Substitutions in a minibinder against a Hyphomicrobium DNA-binding protein

The target is the methylated-DNA-(protein)-cysteine S-methyltransferase DNA binding protein from Hyphomicrobium.

Target sequence: MVLPVKAELLKLLRKIPLGRVASSDRLASELGVPAPLVVMLMGQLSEDERDLVPWHRVVAKGGAIGRGPHRDQQFARLVREGVMVSPAGIVQDLERHMISGFDDKSLLAKAPEEPSKMGGRSRGMKDRP

Starting binder sequence: SDEELIAIAKFFRAFADFFLSQPVDDPDFTEDDVERYLRIIEREIRKKYGPNEFAERLLREMREYAEEVAREKAELRRRAQ

Co-folded model of the target and the binder:
Amino acid sequence: MVLPVKAELLKLLRKIPLGRVASSDRLASELGVPAPLVVMLMGQLSEDERDLVPWHRVVAKGGAIGRGPHRDQQFARLVREGVMVSPAGIVQDLERHMISGFDDKSLLAKAPEEPSKMGGRSRGMKDRP
Amino acid sequence: SDEELIAIAKFFRAFADFFLSQPVDDPDFTEDDVERYLRIIEREIRKKYGPNEFAERLLREMREYAEEVAREKAELRRRAQ
Repeated sequence: MVLPVKAELLKLLRKIPLGRVASSDRLASELGVPAPLVVMLMGQLSEDERDLVPWHRVVAKGGAIGRGPHRDQQFARLVREGVMVSPAGIVQDLERHMISGFDDKSLLAKAPEEPSKMGGRSRGMKDRP
Repeated sequence: SDEELIAIAKFFRAFADFFLSQPVDDPDFTEDDVERYLRIIEREIRKKYGPNEFAERLLREMREYAEEVAREKAELRRRAQ
């Protein structure tokens, strides 16, 4: 098979850890294809495929979630994983959640453990429901 | 096989149609995405099939379509200015 791009995309998607996200352009770079191809393939996932891979963890380069018919489900799944999303559909604290690559080090990286005074993320959590 | 080659050509056409349908100002899409993907396909097909008349005919047809899509996309971009 010259072009097993969809099968390879599905393999990459399964690698994205809970609580993390990957951008469409990072996925495309990993596959060696233009980003629009990844966007097309994500839109073509079947119901069975969506049940088997964490499609909801794919966002645009700036952290925007999808605008298609699955937007509300994507939003809900990300929030359940601790990935906050603004009302405008932008992943918050993107640097913490975005994977930098698909090598083992990048996939297993932990969030920085900087001691934080009371103000930062605590203030954001107070604004939640 | 010829079936694999035909499937690749159909997939390429679907990609080109998808690209054409996207907004001309999307920052994640570049002016030559279709041409870039076609060059990947050409390299992979020639690597796998070597000298092959049917493969080369399909590649020509894909390039003709890519050029048609590029012309149509350029027209859409001009109208958006």

All structures and effects described here are computed, and none rests on a binding measurement.

The first candidate introduces I40Y into the starting design, which serves as the template until it is bettered. Ile40, in the binder's second helix, only grazes target Gly32, Val33 and Pro34. The result is a large predicted loss. No reliable bound arrangement emerges, perhaps because a long, rigid tyrosine cannot fit where the compact isoleucine sits.

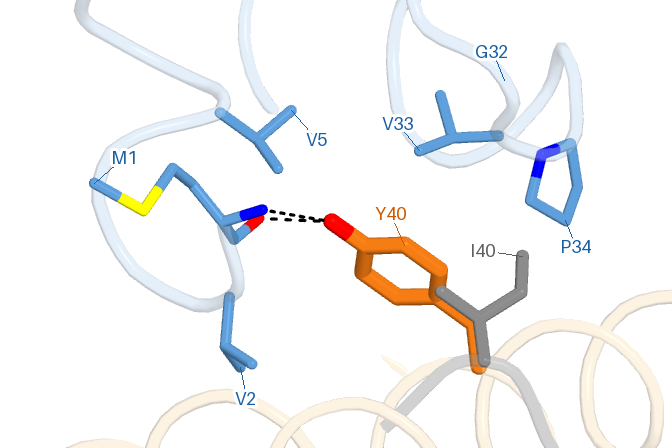
I40Y near target Met1, Val2, Val5, Gly32, Val33 and Pro34, with the old side chain gray, the new one orange and target residues blue. Each close-up shows one of several predicted models, with close polar atoms joined by dashes; the text follows the consensus of the predictions, so the two can differ.

R36K replaces a second-helix arginine that rests against target Pro34. Predicted binding is essentially unchanged, and the template stays. Lysine makes only glancing contact with the proline, which suggests that close packing here matters little, at least while the positive charge remains.

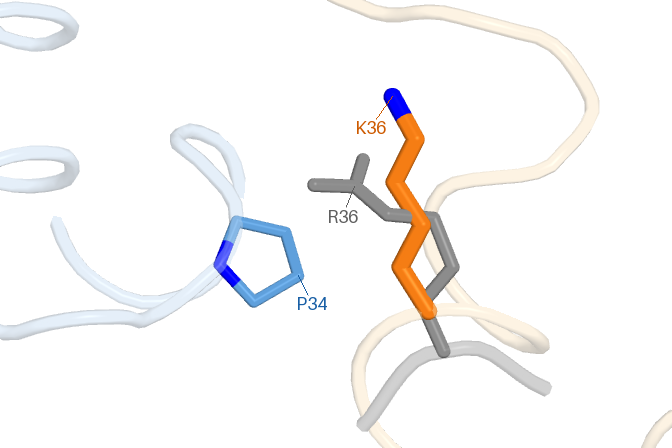
R36K beside target Pro34.

In the binder's first helix, Phe18 lies against target Pro36, Val39 and Met40, and F18M exchanges its ring for a flexible chain. This is predicted to weaken binding. Met18 reaches only target Met40; binder Phe29 loses target Val39, while binder Ile40 settles against target Val33. Both side chains are hydrophobic, so the position may need the breadth and rigidity of a ring.

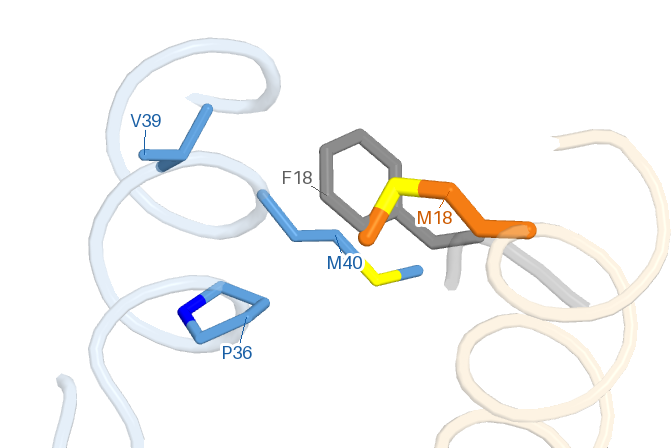
F18M with target Pro36, Val39 and Met40.

K48Y alters a second-helix lysine that brushes target Met1. The candidate is about as good a predicted binder as the template and is not adopted. Tyrosine stays just as loosely associated with Met1, so its ring apparently finds little surface to cover.

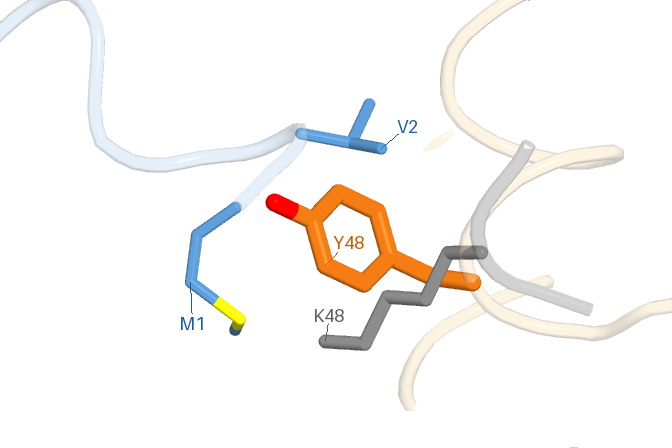
K48Y near target Met1 and Val2.

Binder Phe29, in the loop after the first helix, contacts target Pro36 and Val39. Its substitution, F29L, is expected to hurt badly. The candidate cannot be placed on the target with confidence. Flat aromatic rings pack well against proline, and the smaller, branched leucine may be unable to reproduce that fit.

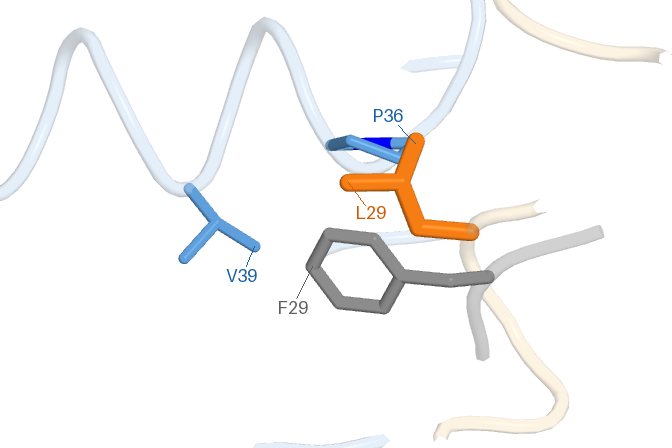
F29L, overlaid on the template's pose, with target Pro36 and Val39.

F18V puts a short, branched residue in place of the binder ring that covers target Pro36, Val39 and Met40. Predicted binding is much weaker. Valine retains only Met40, and binder Phe29 again parts from target Val39. The steeper decline than with methionine may reflect valine's smaller volume and lower helix propensity.

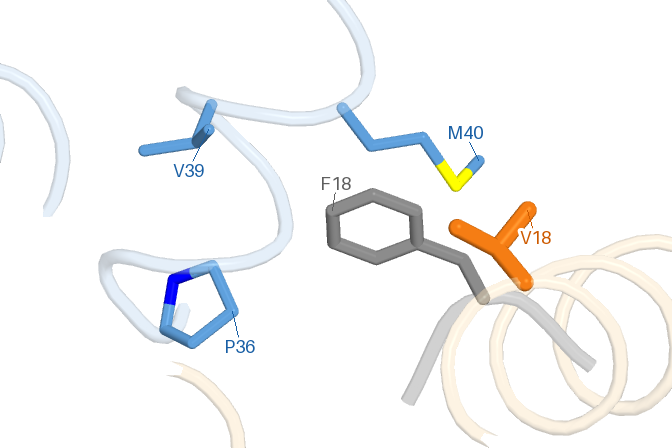
F18V with target Pro36, Val39 and Met40.

F15G removes the side chain of binder Phe15, which sits in the first helix against target Pro36, Leu37 and Met40. A large predicted loss follows, with no dependable model of the complex. Glycine probably leaves this hydrophobic patch uncovered, and it may also loosen the helix.

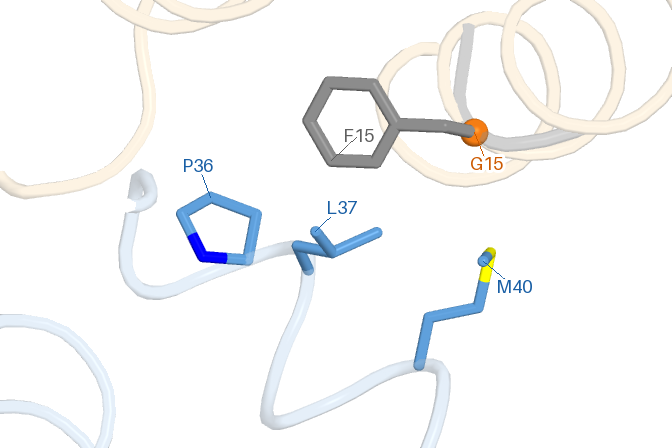
F15G, overlaid on the template's pose, with target Pro36, Leu37 and Met40.

K48N shortens and neutralizes the binder lysine at the fringe of target Met1. It is expected neither to help nor to hurt, and is set aside. Asparagine has no persistent contact with the target. Since lysine, tyrosine and asparagine all fare alike, position 48 appears peripheral.

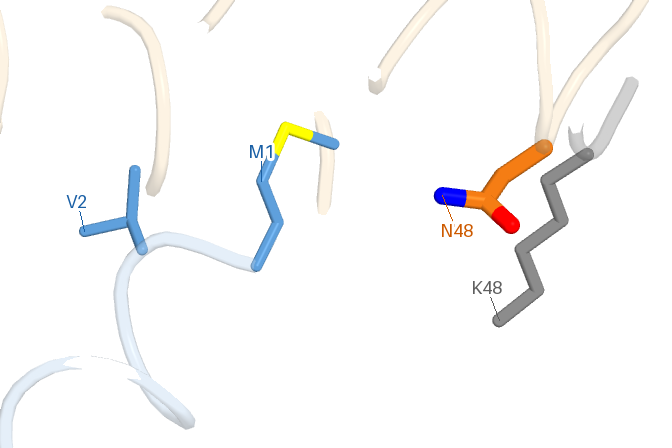
K48N near target Met1 and Val2.

I41V trims a second-helix isoleucine that has no consistent partner on the target. Predicted binding holds level, so the template keeps Ile41. The valine does come to rest on target Val2, but this small hydrophobic contact seems to add little.

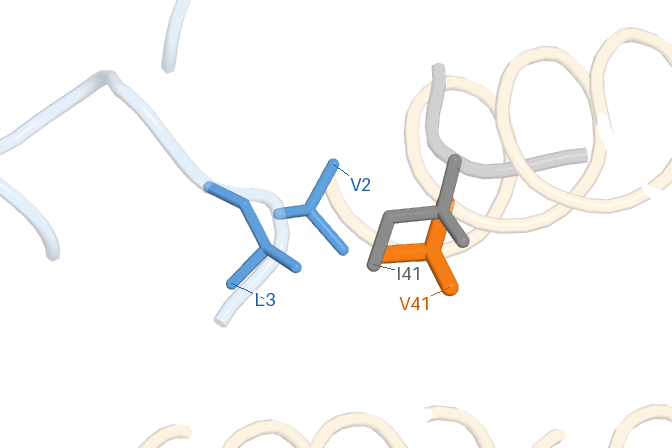
I41V near target Val2 and Leu3.

With F15I, an aliphatic side chain replaces the binder ring facing target Pro36, Leu37 and Met40. The candidate is a far poorer predicted binder. Its position on the target is uncertain, which suggests that hydrophobicity alone does not make up for the shape of phenylalanine.

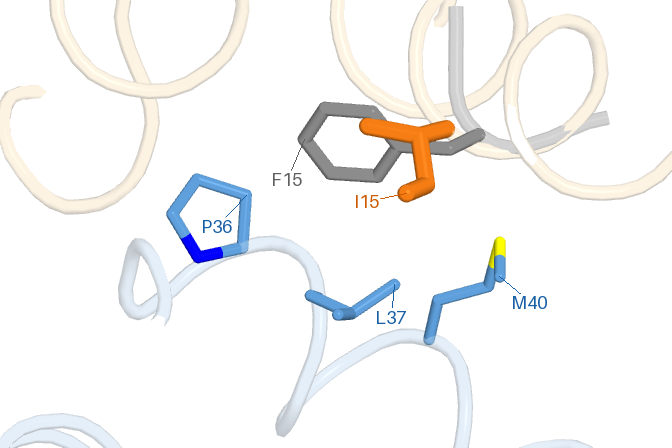
F15I, overlaid on the template's pose, with target Pro36, Leu37 and Met40.

F15V places valine at the same binder site, where phenylalanine meets target Pro36, Leu37 and Met40. The substitution is predicted to weaken binding sharply. No trustworthy arrangement is found. Valine branches close to the backbone, like isoleucine, and is probably too short to span the patch.

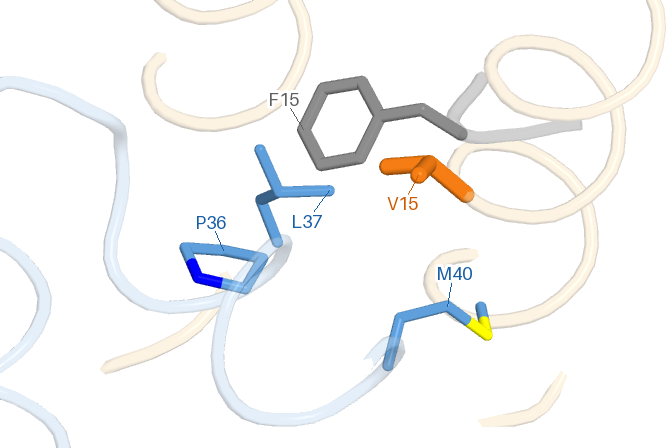
F15V with target Pro36, Leu37 and Met40.

Binder Glu44, in the second helix, leans on target Val2, and E44D shortens it while preserving its charge. There is no appreciable predicted gain or loss, and the template stands. Aspartate only skims target Met1 and Val2, while binder Ile41 now contacts Val2, possibly compensating for the shorter reach.

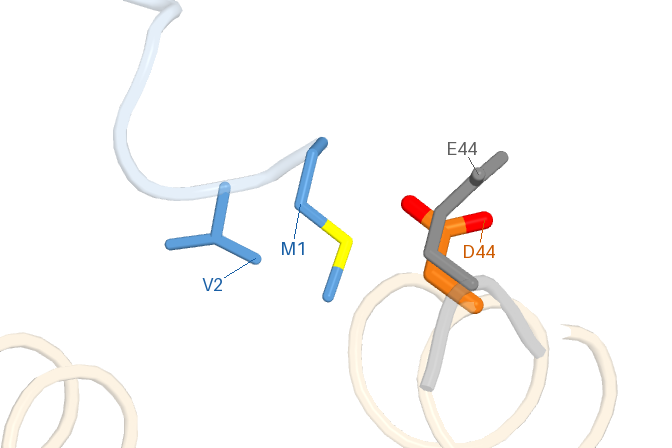
E44D near target Met1 and Val2.

F18Y adds a hydroxyl to the binder ring that contacts target Pro36, Val39 and Met40. Predicted binding is stronger, and this candidate becomes the template. Tyr18 contacts only Met40, binder Phe29 loses target Val39, and binder Asp33 loses target Pro34. These contacts do not explain the gain, particularly as methionine and valine also kept just Met40. Taken together, the variants suggest that an aromatic ring matters here, and a polar tip may suit a partly exposed site.

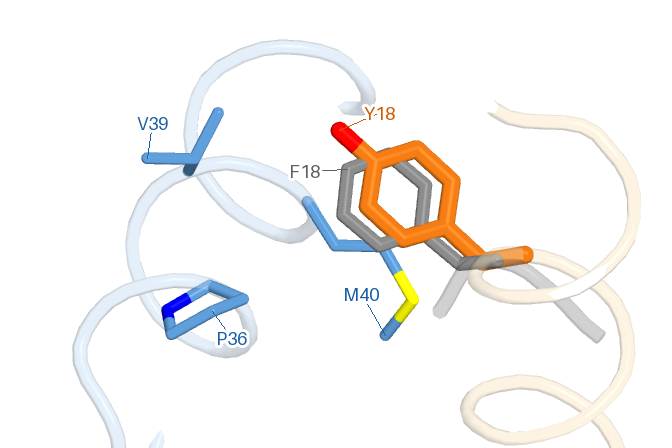
F18Y with target Pro36, Val39 and Met40.

On the template carrying Tyr18, F15L replaces the phenylalanine that covers target Pro36, Leu37 and Met40. It is expected to hurt severely. The complex is again poorly defined. Leucine is well suited to helices, so the likelier problem is the missing aromatic surface.

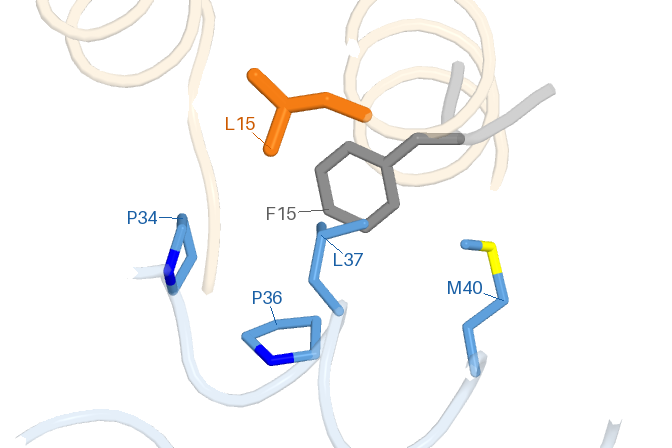
F15L with target Pro34, Pro36, Leu37 and Met40.

F11H puts a smaller, more polar ring in place of first-helix Phe11, which lies against target Leu37, Met40 and Leu41. The outcome is a predicted gain, and the template now carries both His11 and Tyr18. Histidine touches those target residues only lightly. Elsewhere, binder Asp33 regains target Pro34, binder Tyr37 reaches target Val5, and binder Ile40 meets target Met1, while binder Ile8 loses target Val2. The benefit may therefore be indirect, with the smaller ring letting the second helix seat more closely.

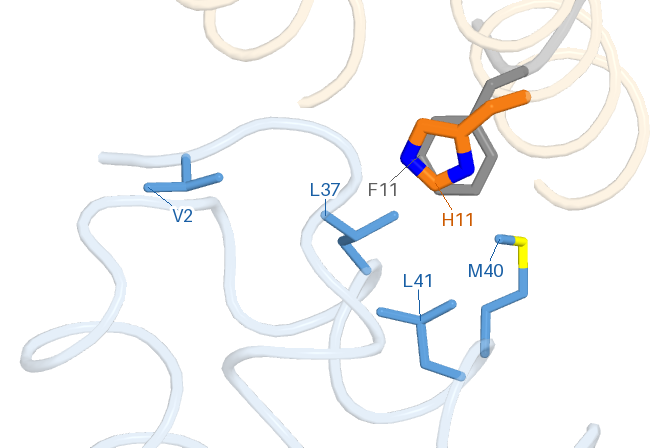
F11H with target Val2, Leu37, Met40 and Leu41.

F15R, made on this template, introduces a long, charged side chain where binder Phe15 meets target Pro36, Leu37 and Met40. Predicted binding is far weaker. No convincing bound geometry results. Besides losing the ring, the binder would probably have to bury a charge against nonpolar residues.

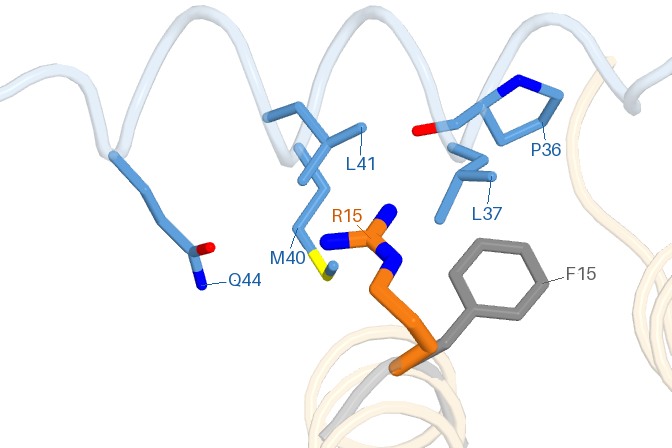
F15R, overlaid on the template's pose, with target Pro36, Leu37, Met40, Leu41 and Gln44.

F15A reduces the binder side chain over target Pro36, Leu37 and Met40 to a methyl group. This gives a much poorer predicted binder, whose placement is unresolved. Alanine favors helices yet fares as badly as glycine, which points to lost packing more than to backbone flexibility.

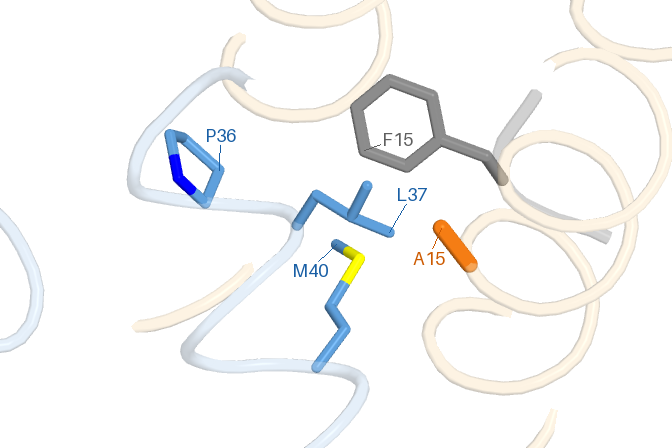
F15A with target Pro36, Leu37 and Met40.

D33Y enlarges binder Asp33, which sits early in the second helix against target Pro34 and Pro36. The predicted loss is large. Tyrosine still contacts both prolines and binder His11 moves closer to target Leu37, but binder Tyr37 loses target Val5. The bulky ring may shift the second helix, or the acidic group may matter in itself; the contacts alone do not account for so steep a decline.

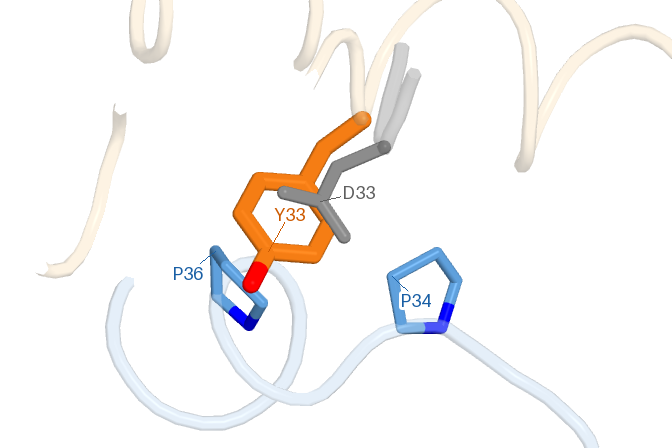
D33Y beside target Pro34 and Pro36.

F15M offers a flexible hydrophobic chain in place of the binder phenylalanine on target Pro36, Leu37 and Met40. The substitution is predicted to weaken binding greatly, and no credible complex is obtained. Methionine has comparable reach, so the site probably depends on a broad, flat ring, which every replacement tried here lacks.

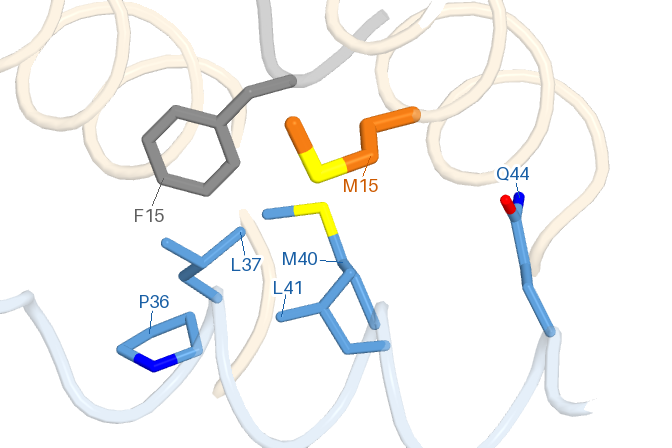
F15M with target Pro36, Leu37, Met40, Leu41 and Gln44.

The best design overall carries F11H+F18Y. It is a far better predicted binder than the starting design, and its interface is modelled with confidence.

Final binder sequence: SDEELIAIAKHFRAFADYFLSQPVDDPDFTEDDVERYLRIIEREIRKKYGPNEFAERLLREMREYAEEVAREKAELRRRAQ

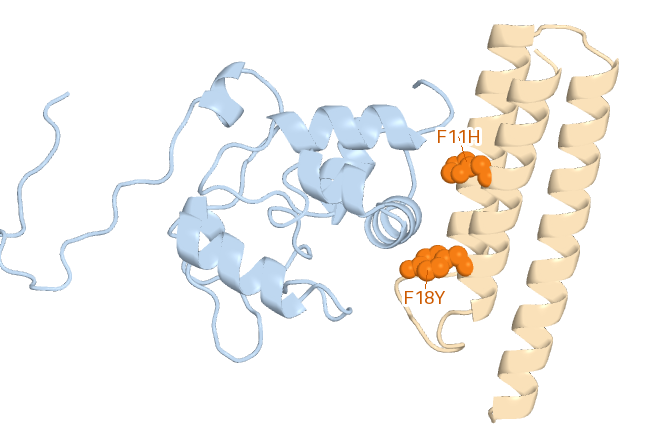
The final complex, with the target pale blue, the binder pale orange and the side chains that differ from the start shown as orange spheres.

The predictions favor a binder that covers the target's hydrophobic surface at Pro36, Leu37 and Met40 with aromatic rings. Binder Phe15 appears central, since small, aliphatic and charged replacements all bring large predicted losses. Phe29 on target Pro36 is likewise favored over leucine. Position 18, against target Met40, does best with tyrosine, followed by phenylalanine, and poorly with methionine or valine. At position 11, histidine is preferred to phenylalanine despite its lighter contact.

Binder Asp33, Arg36 and Tyr37 gather around target Pro34, with Tyr37 also reaching target Val5, Val33 and Leu37. Binder Ile8 rests on target Leu3, and binder Ile40 and Glu44 on target Met1; of these supporting positions, 8 and 37 remain untested. Conservative substitutions at binder positions 36, 41 and 44, and quite different side chains at 48, leave predicted binding about the same. The predictions argue against removing the rings at binder positions 15, 18 and 29, and against putting a bulky tyrosine in place of Asp33 or Ile40.